Scientist: The site on this bacterial RidA family protein is made largely of loops, with nonpolar side chains, charges and exposed backbone close together. How does a nanobody cover such a surface and still satisfy its polar groups?

The target sequence is: MDKMDKEVLITDKAPKSVGPYSQMVKCGDFLFISGQISADVKTGEIVHQDVTKQTHTIMRTIKDMLDDAGSNMDKVVKCSVHLSDAIYFEEMNNVYLQYFDNGYPARITVSGVQLYDGVNVEIDVIAAV

The starting nanobody is: ELQLVESGGGLVQAGGSLTVSCAASGRTISNSHLAWSRQAPGKERELVAGITSDGSTDYADTVKGRFTISRDNAKNTLYLQMNSLKPEDTAMYYCAASNPRFPSPPFVFSYWGQGTQVTVSG

Backbone model:
Amino acid sequence: MDKMDKEVLITDKAPKSVGPYSQMVKCGDFLFISGQISADVKTGEIVHQDVTKQTHTIMRTIKDMLDDAGSNMDKVVKCSVHLSDAIYFEEMNNVYLQYFDNGYPARITVSGVQLYDGVNVEIDVIAAV
Amino acid sequence: ELQLVESGGGLVQAGGSLTVSCAASGRTISNSHLAWSRQAPGKERELVAGITSDGSTDYADTVKGRFTISRDNAKNTLYLQMNSLKPEDTAMYYCAASNPRFPSPPFVFSYWGQGTQVTVSG
Repeated sequence: MDKMDKEVLITDKAPKSVGPYSQMVKCGDFLFISGQISADVKTGEIVHQDVTKQTHTIMRTIKDMLDDAGSNMDKVVKCSVHLSDAIYFEEMNNVYLQYFDNGYPARITVSGVQLYDGVNVEIDVIAAV
Repeated sequence: ELQLVESGGGLVQAGGSLTVSCAASGRTISNSHLAWSRQAPGKERELVAGITSDGSTDYADTVKGRFTISRDNAKNTLYLQMNSLKPEDTAMYYCAASNPRFPSPPFVFSYWGQGTQVTVSG
């Protein structure tokens, strides 16, 4: 297999993909993680509580997905953060920073978007393998 | 607003069968992914069976081959046929539906019923 070929990865650490997207894609030395919202993977329940709890739920899911794929949070090179409102930026940030020990990844933050089911936070990542 | 009400629970002997139903009102379920979860005493809630808006099904390993999820969009109703019941199937069974606002919603659930009790003796 060519190293640059797309490899779709499946994990039980994130909600099942039932639409036209993959949970994770590996290409070259990188993993591409689909946007995560605050969902309990075991129950399928959406966490609508405050942005602190939503962000913890998301970051723990991303961490578990990366661990399952042979990576980790210290290998994250890029994050994309989407917020329903800019007012949530500081609260999201105070949780987000707790998940990185060795420098922060490159990041974009966008606010003012309507997210699935009225959640306030959605995050995707690119990580080295 | 989408409302979900479960029914059909009860006491059943081990090895027996039971169908539980979930009636939806306030909005059609035709664009929703649907699921049954259960919670046994002292345990966490777990997904048991799911069915996508286009009809694809998935089951927990513990019920595969014994339970069948189905949907009737015209009646706005979700079903779970439970066969070969075991005492460990005893639980409160909850109906769940995804938010239909997105064309391809994630397999997560925004709307939940109050549950119907299934008790398997034997």

Colleague: We can follow that edit by edit, comparing each variant with the running best. Structures and binding effects alike are computed, not measured. Residues are numbered sequentially along each chain, not by an antibody scheme.

Scientist: Does the F107L variant, in the binder's CDR3, bind the target more tightly than the starting design?

Colleague: No, predicted binding is essentially unchanged. Leucine rests against target K16 and V18 as phenylalanine does, and adds a backbone hydrogen bond with K16. Nearby, binder P106 shifts from target Y116 to Y21, binder V108 trades target A39 for Y116, and binder L47 leaves target T43. The ring seems dispensable, but the starting design remains the running best.

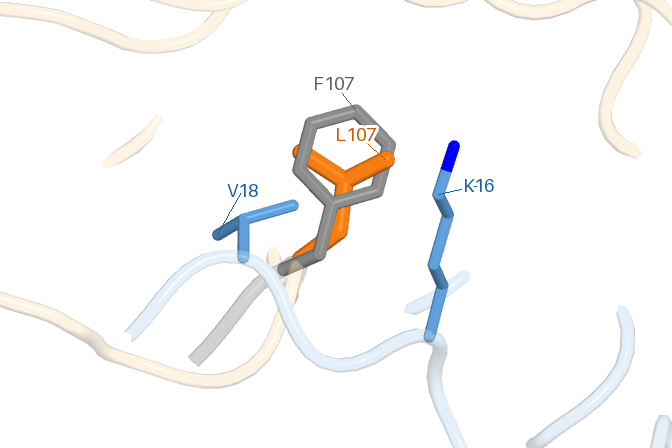
F107L beside target K16 and V18, with the old side chain gray, the new one orange and target residues blue. Throughout, dashed lines are the polar contacts of just the one model drawn; the discussion ignores those that don't recur across predictions.

Scientist: Is F109W, further along CDR3, bad news for binding?

Colleague: Yes, it's predicted to be bad news. Binder F109 lies against target G44, and their backbones share a hydrogen bond. With tryptophan there is no reliable pose to inspect, so I can only suggest that the larger ring fits poorly beside that loop. F109 stays.

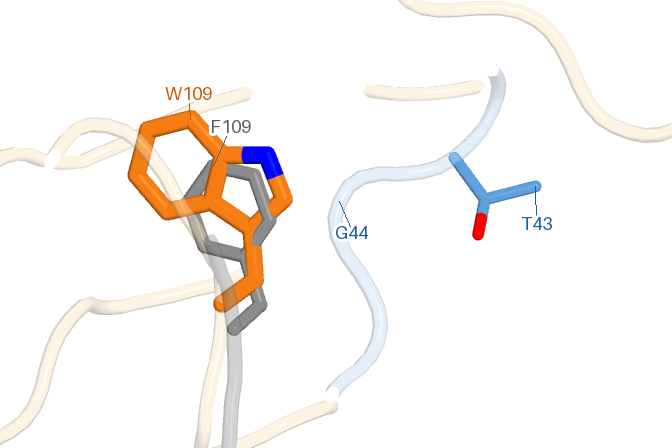
F109W beside target T43 and G44.

Scientist: Does P106H, also in CDR3, raise, lower or preserve binding?

Colleague: It preserves predicted binding. Proline touches target Y116, whereas histidine sits against target Y21 and hydrogen-bonds to it. Binder S104 takes over contact with target Y116 from binder P105, which gains backbone hydrogen bonds with target V18 and G19. The new bonds may only repay the cost of taking polar groups out of water. The edit is not kept.

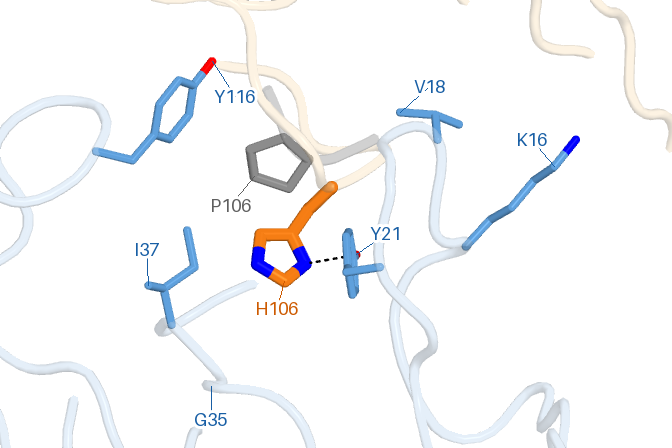
P106H among target K16, V18, Y21, G35, I37 and Y116.

Scientist: Does S110Y, near the end of CDR3, bind more tightly than the running best?

Colleague: No; predicted binding is far weaker. Binder S110 hydrogen-bonds to target D117, and the tyrosine variant cannot be placed with confidence. Tyrosine also has a hydroxyl, but carries it at the far end of a rigid ring, probably too far out to serve the same partner.

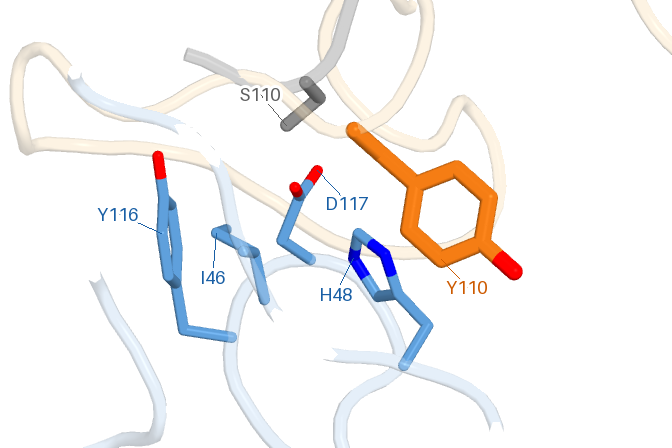
S110Y near target I46, H48, Y116 and D117.

Scientist: Is F109Y bad news for the binder?

Colleague: Yes, modelled binding is weaker. The edit merely adds a hydroxyl to the ring that lies against target G44, yet no dependable pose emerges. Perhaps that setting has no room or no partner for a polar tip.

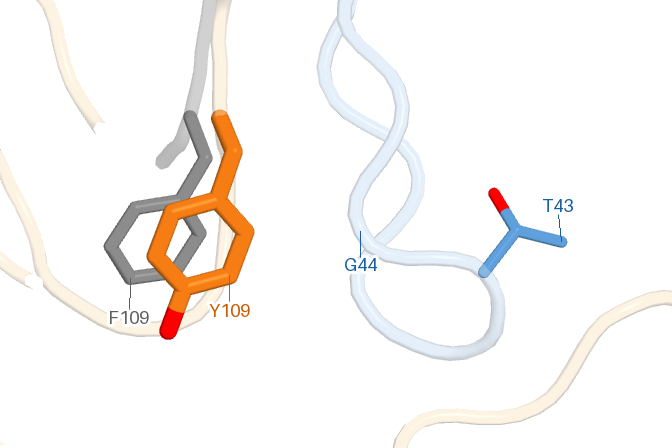
F109Y beside target T43 and G44.

Scientist: Tell me whether N99G, early in CDR3, raises, lowers or preserves binding.

Colleague: It lowers predicted binding sharply. Binder N99 leans on target Y116, shares a hydrogen bond with it involving backbone, and also hydrogen-bonds to target D117. The glycine variant has no convincing pose. Removing the amide probably costs polar contact, and the added flexibility may loosen the loop.

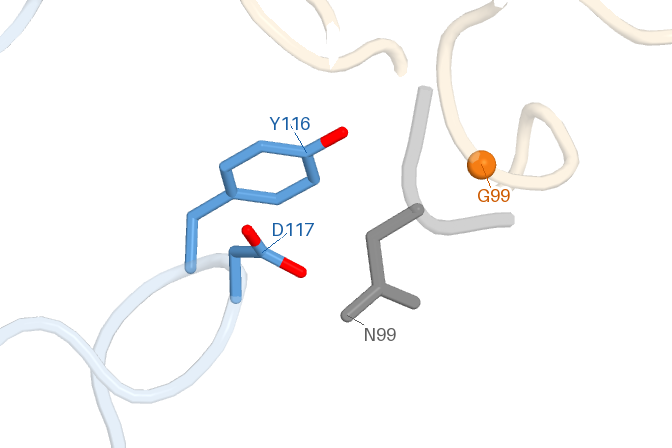
N99G beside target Y116 and D117.

Scientist: Does the CDR3 variant V108I bind more tightly?

Colleague: No, computed binding is about the same. Valine touches target P15, A39 and I46. Isoleucine keeps those and reaches target I37 and Y116 as well. The extra carbon fits, but broader nonpolar contact apparently buys nothing here, so the edit is left behind.

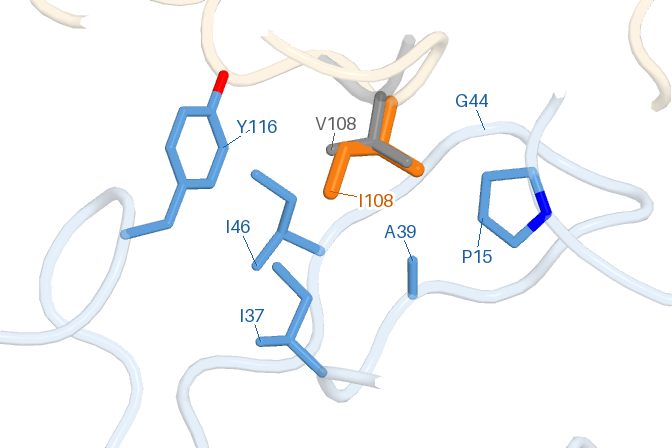
V108I among target P15, I37, A39, G44, I46 and Y116.

Scientist: Would F109T be bad news for binding?

Colleague: Yes, very bad news in the prediction. The variant has no trustworthy pose, so the fate of the backbone bond with target G44 is unclear. Threonine is short, branched and polar, and presumably cannot replace the broad nonpolar face of phenylalanine.

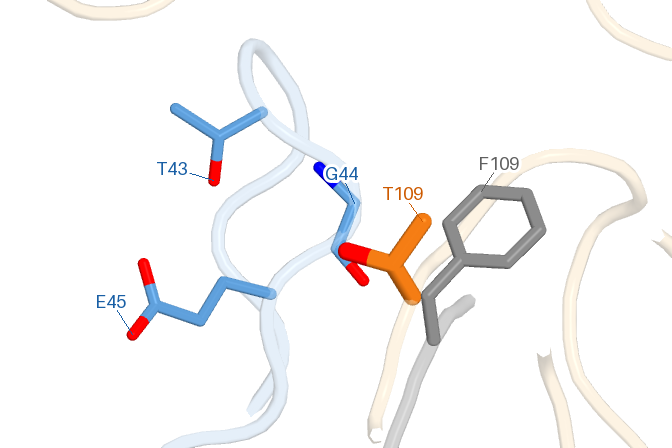
F109T laid onto the earlier design's pose, with target T43, G44 and E45.

Scientist: Does R101G, in CDR3, raise, lower or preserve binding?

Colleague: It is predicted to preserve it. Binder R101 only grazes target Q114, and glycine makes no lasting contact with the target. That suggests the arginine contributes little to the interface. The starting design is still the running best.

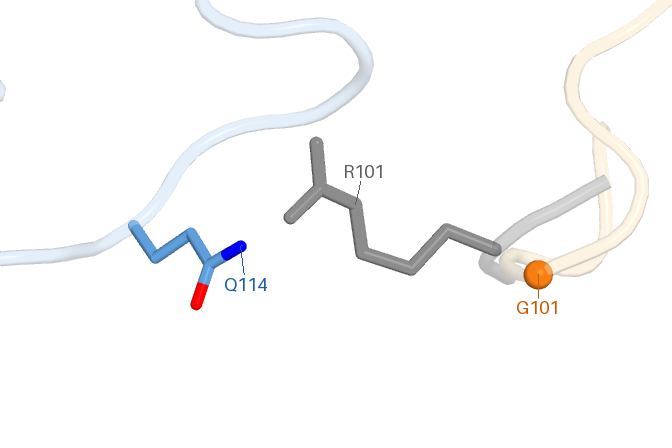
R101G near target Q114.

Scientist: Does P106R bind more tightly than the running best?

Colleague: Yes, it is predicted to bind more tightly. Where proline touches target Y116, arginine lies along target Y21 and I37, hydrogen-bonds to the backbone of target G35 and forms a salt bridge with target E122. Around it, binder F102 gains a backbone hydrogen bond to target Y116, and binder P105 gains one with target V18. Binder S104 replaces P105 against target Y116, while binder V108 loses target A39.

Histidine also reaches target Y21, without benefit, so the likely difference is arginine's length and positive tip. The P106R variant becomes the running best.

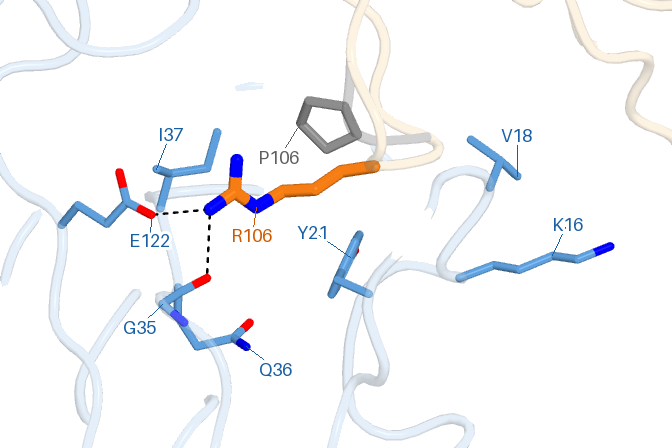
P106R among target K16, V18, Y21, G35, Q36, I37 and E122.

Scientist: With R106 in the binder, is N99W bad news?

Colleague: Yes, predicted binding falls steeply. In the running best, binder N99 hydrogen-bonds to target D117, while the tryptophan variant has no reliable placement. Since glycine fares badly too, I infer that this position needs the size and polarity of a compact amide.

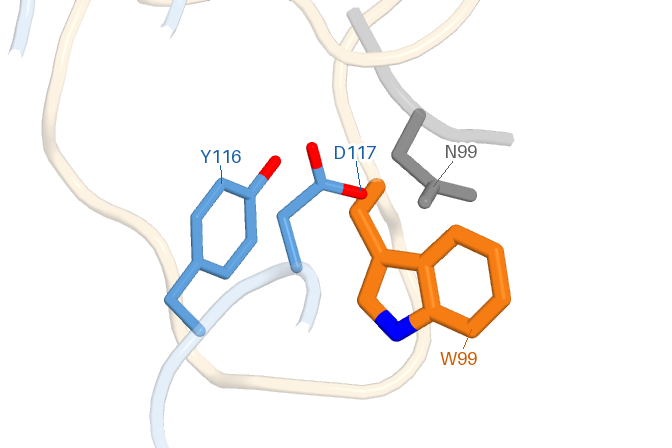
N99W beside target Y116 and D117.

Scientist: Does S110N raise, lower or preserve binding?

Colleague: It greatly lowers computed binding. Serine still hydrogen-bonds to target D117 in the running best. Asparagine could donate such a bond in principle, but yields no credible pose. Taken with tyrosine, this suggests that polarity is insufficient and serine's short reach matters.

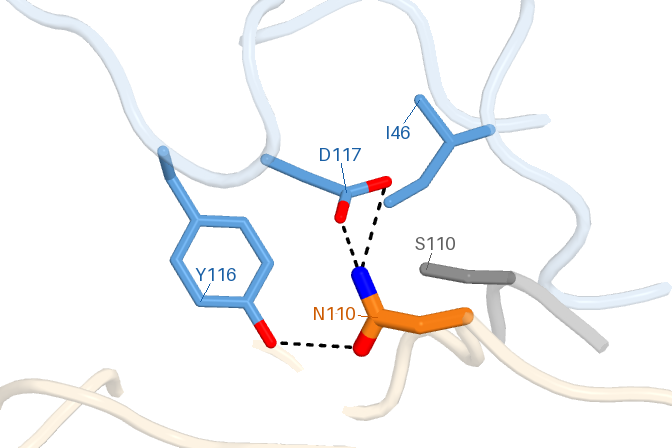
S110N near target I46, Y116 and D117.

Scientist: Does F107L, now on top of P106R, bind more tightly than the running best?

Colleague: Yes, modelled binding is tighter. Both phenylalanine and leucine touch target K16 and V18 and make a backbone hydrogen bond with K16, so the contacts don't explain the gain. The same edit is neutral in the starting design, so its value appears to depend on the neighbouring arginine. The running best now carries P106R/F107L.

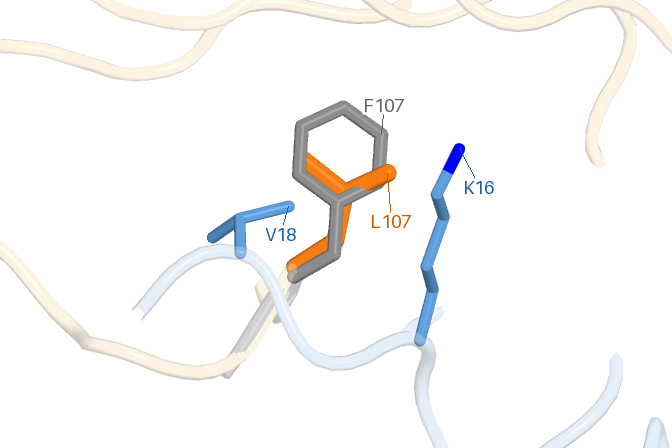
F107L beside target K16 and V18.

Scientist: Is F109V bad news for that design?

Colleague: Yes, it is expected to bind far more weakly. Binder F109 now has backbone hydrogen bonds with target G44 and I46, and still rests on G44. Valine leaves the pose uncertain. It is nonpolar yet suffers as threonine does, which suggests that the phenyl ring's shape helps hold this backbone in position.

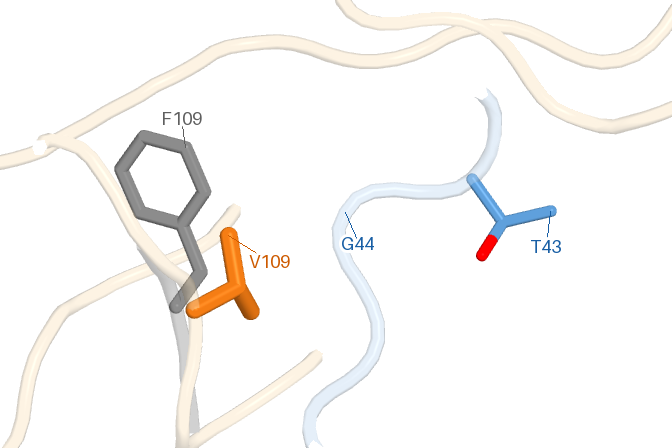
F109V beside target T43 and G44.

Scientist: Tell me whether V108A raises, lowers or preserves binding.

Colleague: It raises predicted binding. Valine here touches target P15, G44 and I46, and alanine retains P15 and I46. Binder N99 now bonds to target D117 through backbone in place of its earlier hydrogen bond. Binder F102 gains contact with target Q114 and L115 but loses its backbone bond to target Y116, and binder R106 comes away from target Y21.

A smaller side chain may let the loop settle differently. Isoleucine is tolerated in the starting design, though, so simple crowding is not established. V108A is carried forward.

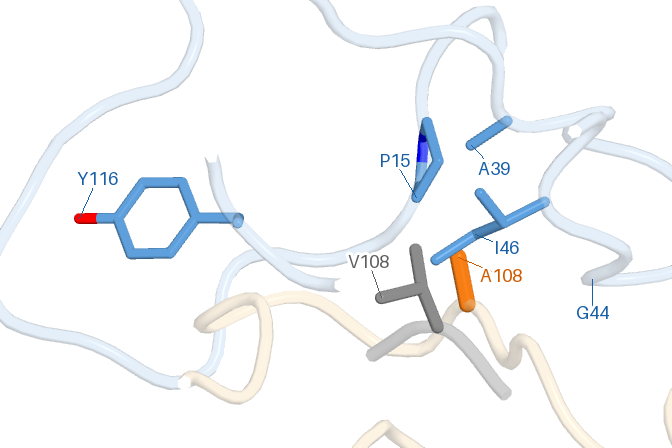
V108A among target P15, A39, G44, I46 and Y116.

Scientist: Which design is best overall?

Colleague: The one with P106R/F107L/V108A. It is predicted to bind far better than the start, with moderate confidence in the modelled interface.

Its sequence is: ELQLVESGGGLVQAGGSLTVSCAASGRTISNSHLAWSRQAPGKERELVAGITSDGSTDYADTVKGRFTISRDNAKNTLYLQMNSLKPEDTAMYYCAASNPRFPSPRLAFSYWGQGTQVTVSG

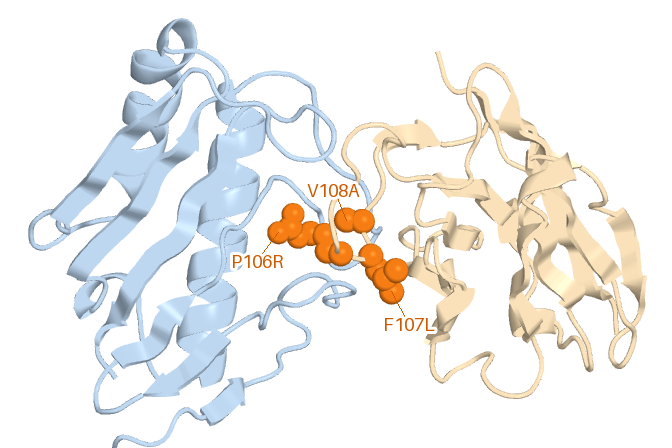
The whole final complex, with the target pale blue, the binder pale orange and the P106R/F107L/V108A side chains as orange spheres.

Scientist: What does this target want from a binder, then?

Colleague: The predictions favor a CDR3 that pairs its backbone with the target's loops: binder F102 with target D117, P105 with target V18 and G19, L107 with target K16, and F109 with target G44 and I46. Outside CDR3, binder H33 and T52 cover target V18, binder D58 forms a salt bridge with target K16, and binder W112 rests on target G44 and E45, though no edit tests those residues.

At binder position 106 they favor long, positive arginine, which in the final model touches target P15 and I37 and bonds to the backbone of target G35. Its earlier salt bridge with target E122 does not appear there, so charge pairing may not be the whole reason. With that arginine in place, they favor aliphatic leucine at 107 and then small alanine at 108.

They also favor keeping the binder's compact polar N99 and S110 beside target D117, and a plain phenyl ring at 109. The edits to avoid are stripping or greatly enlarging the side chain at 99, lengthening it at 110, and replacing F109 with either a larger aromatic or a short branched residue.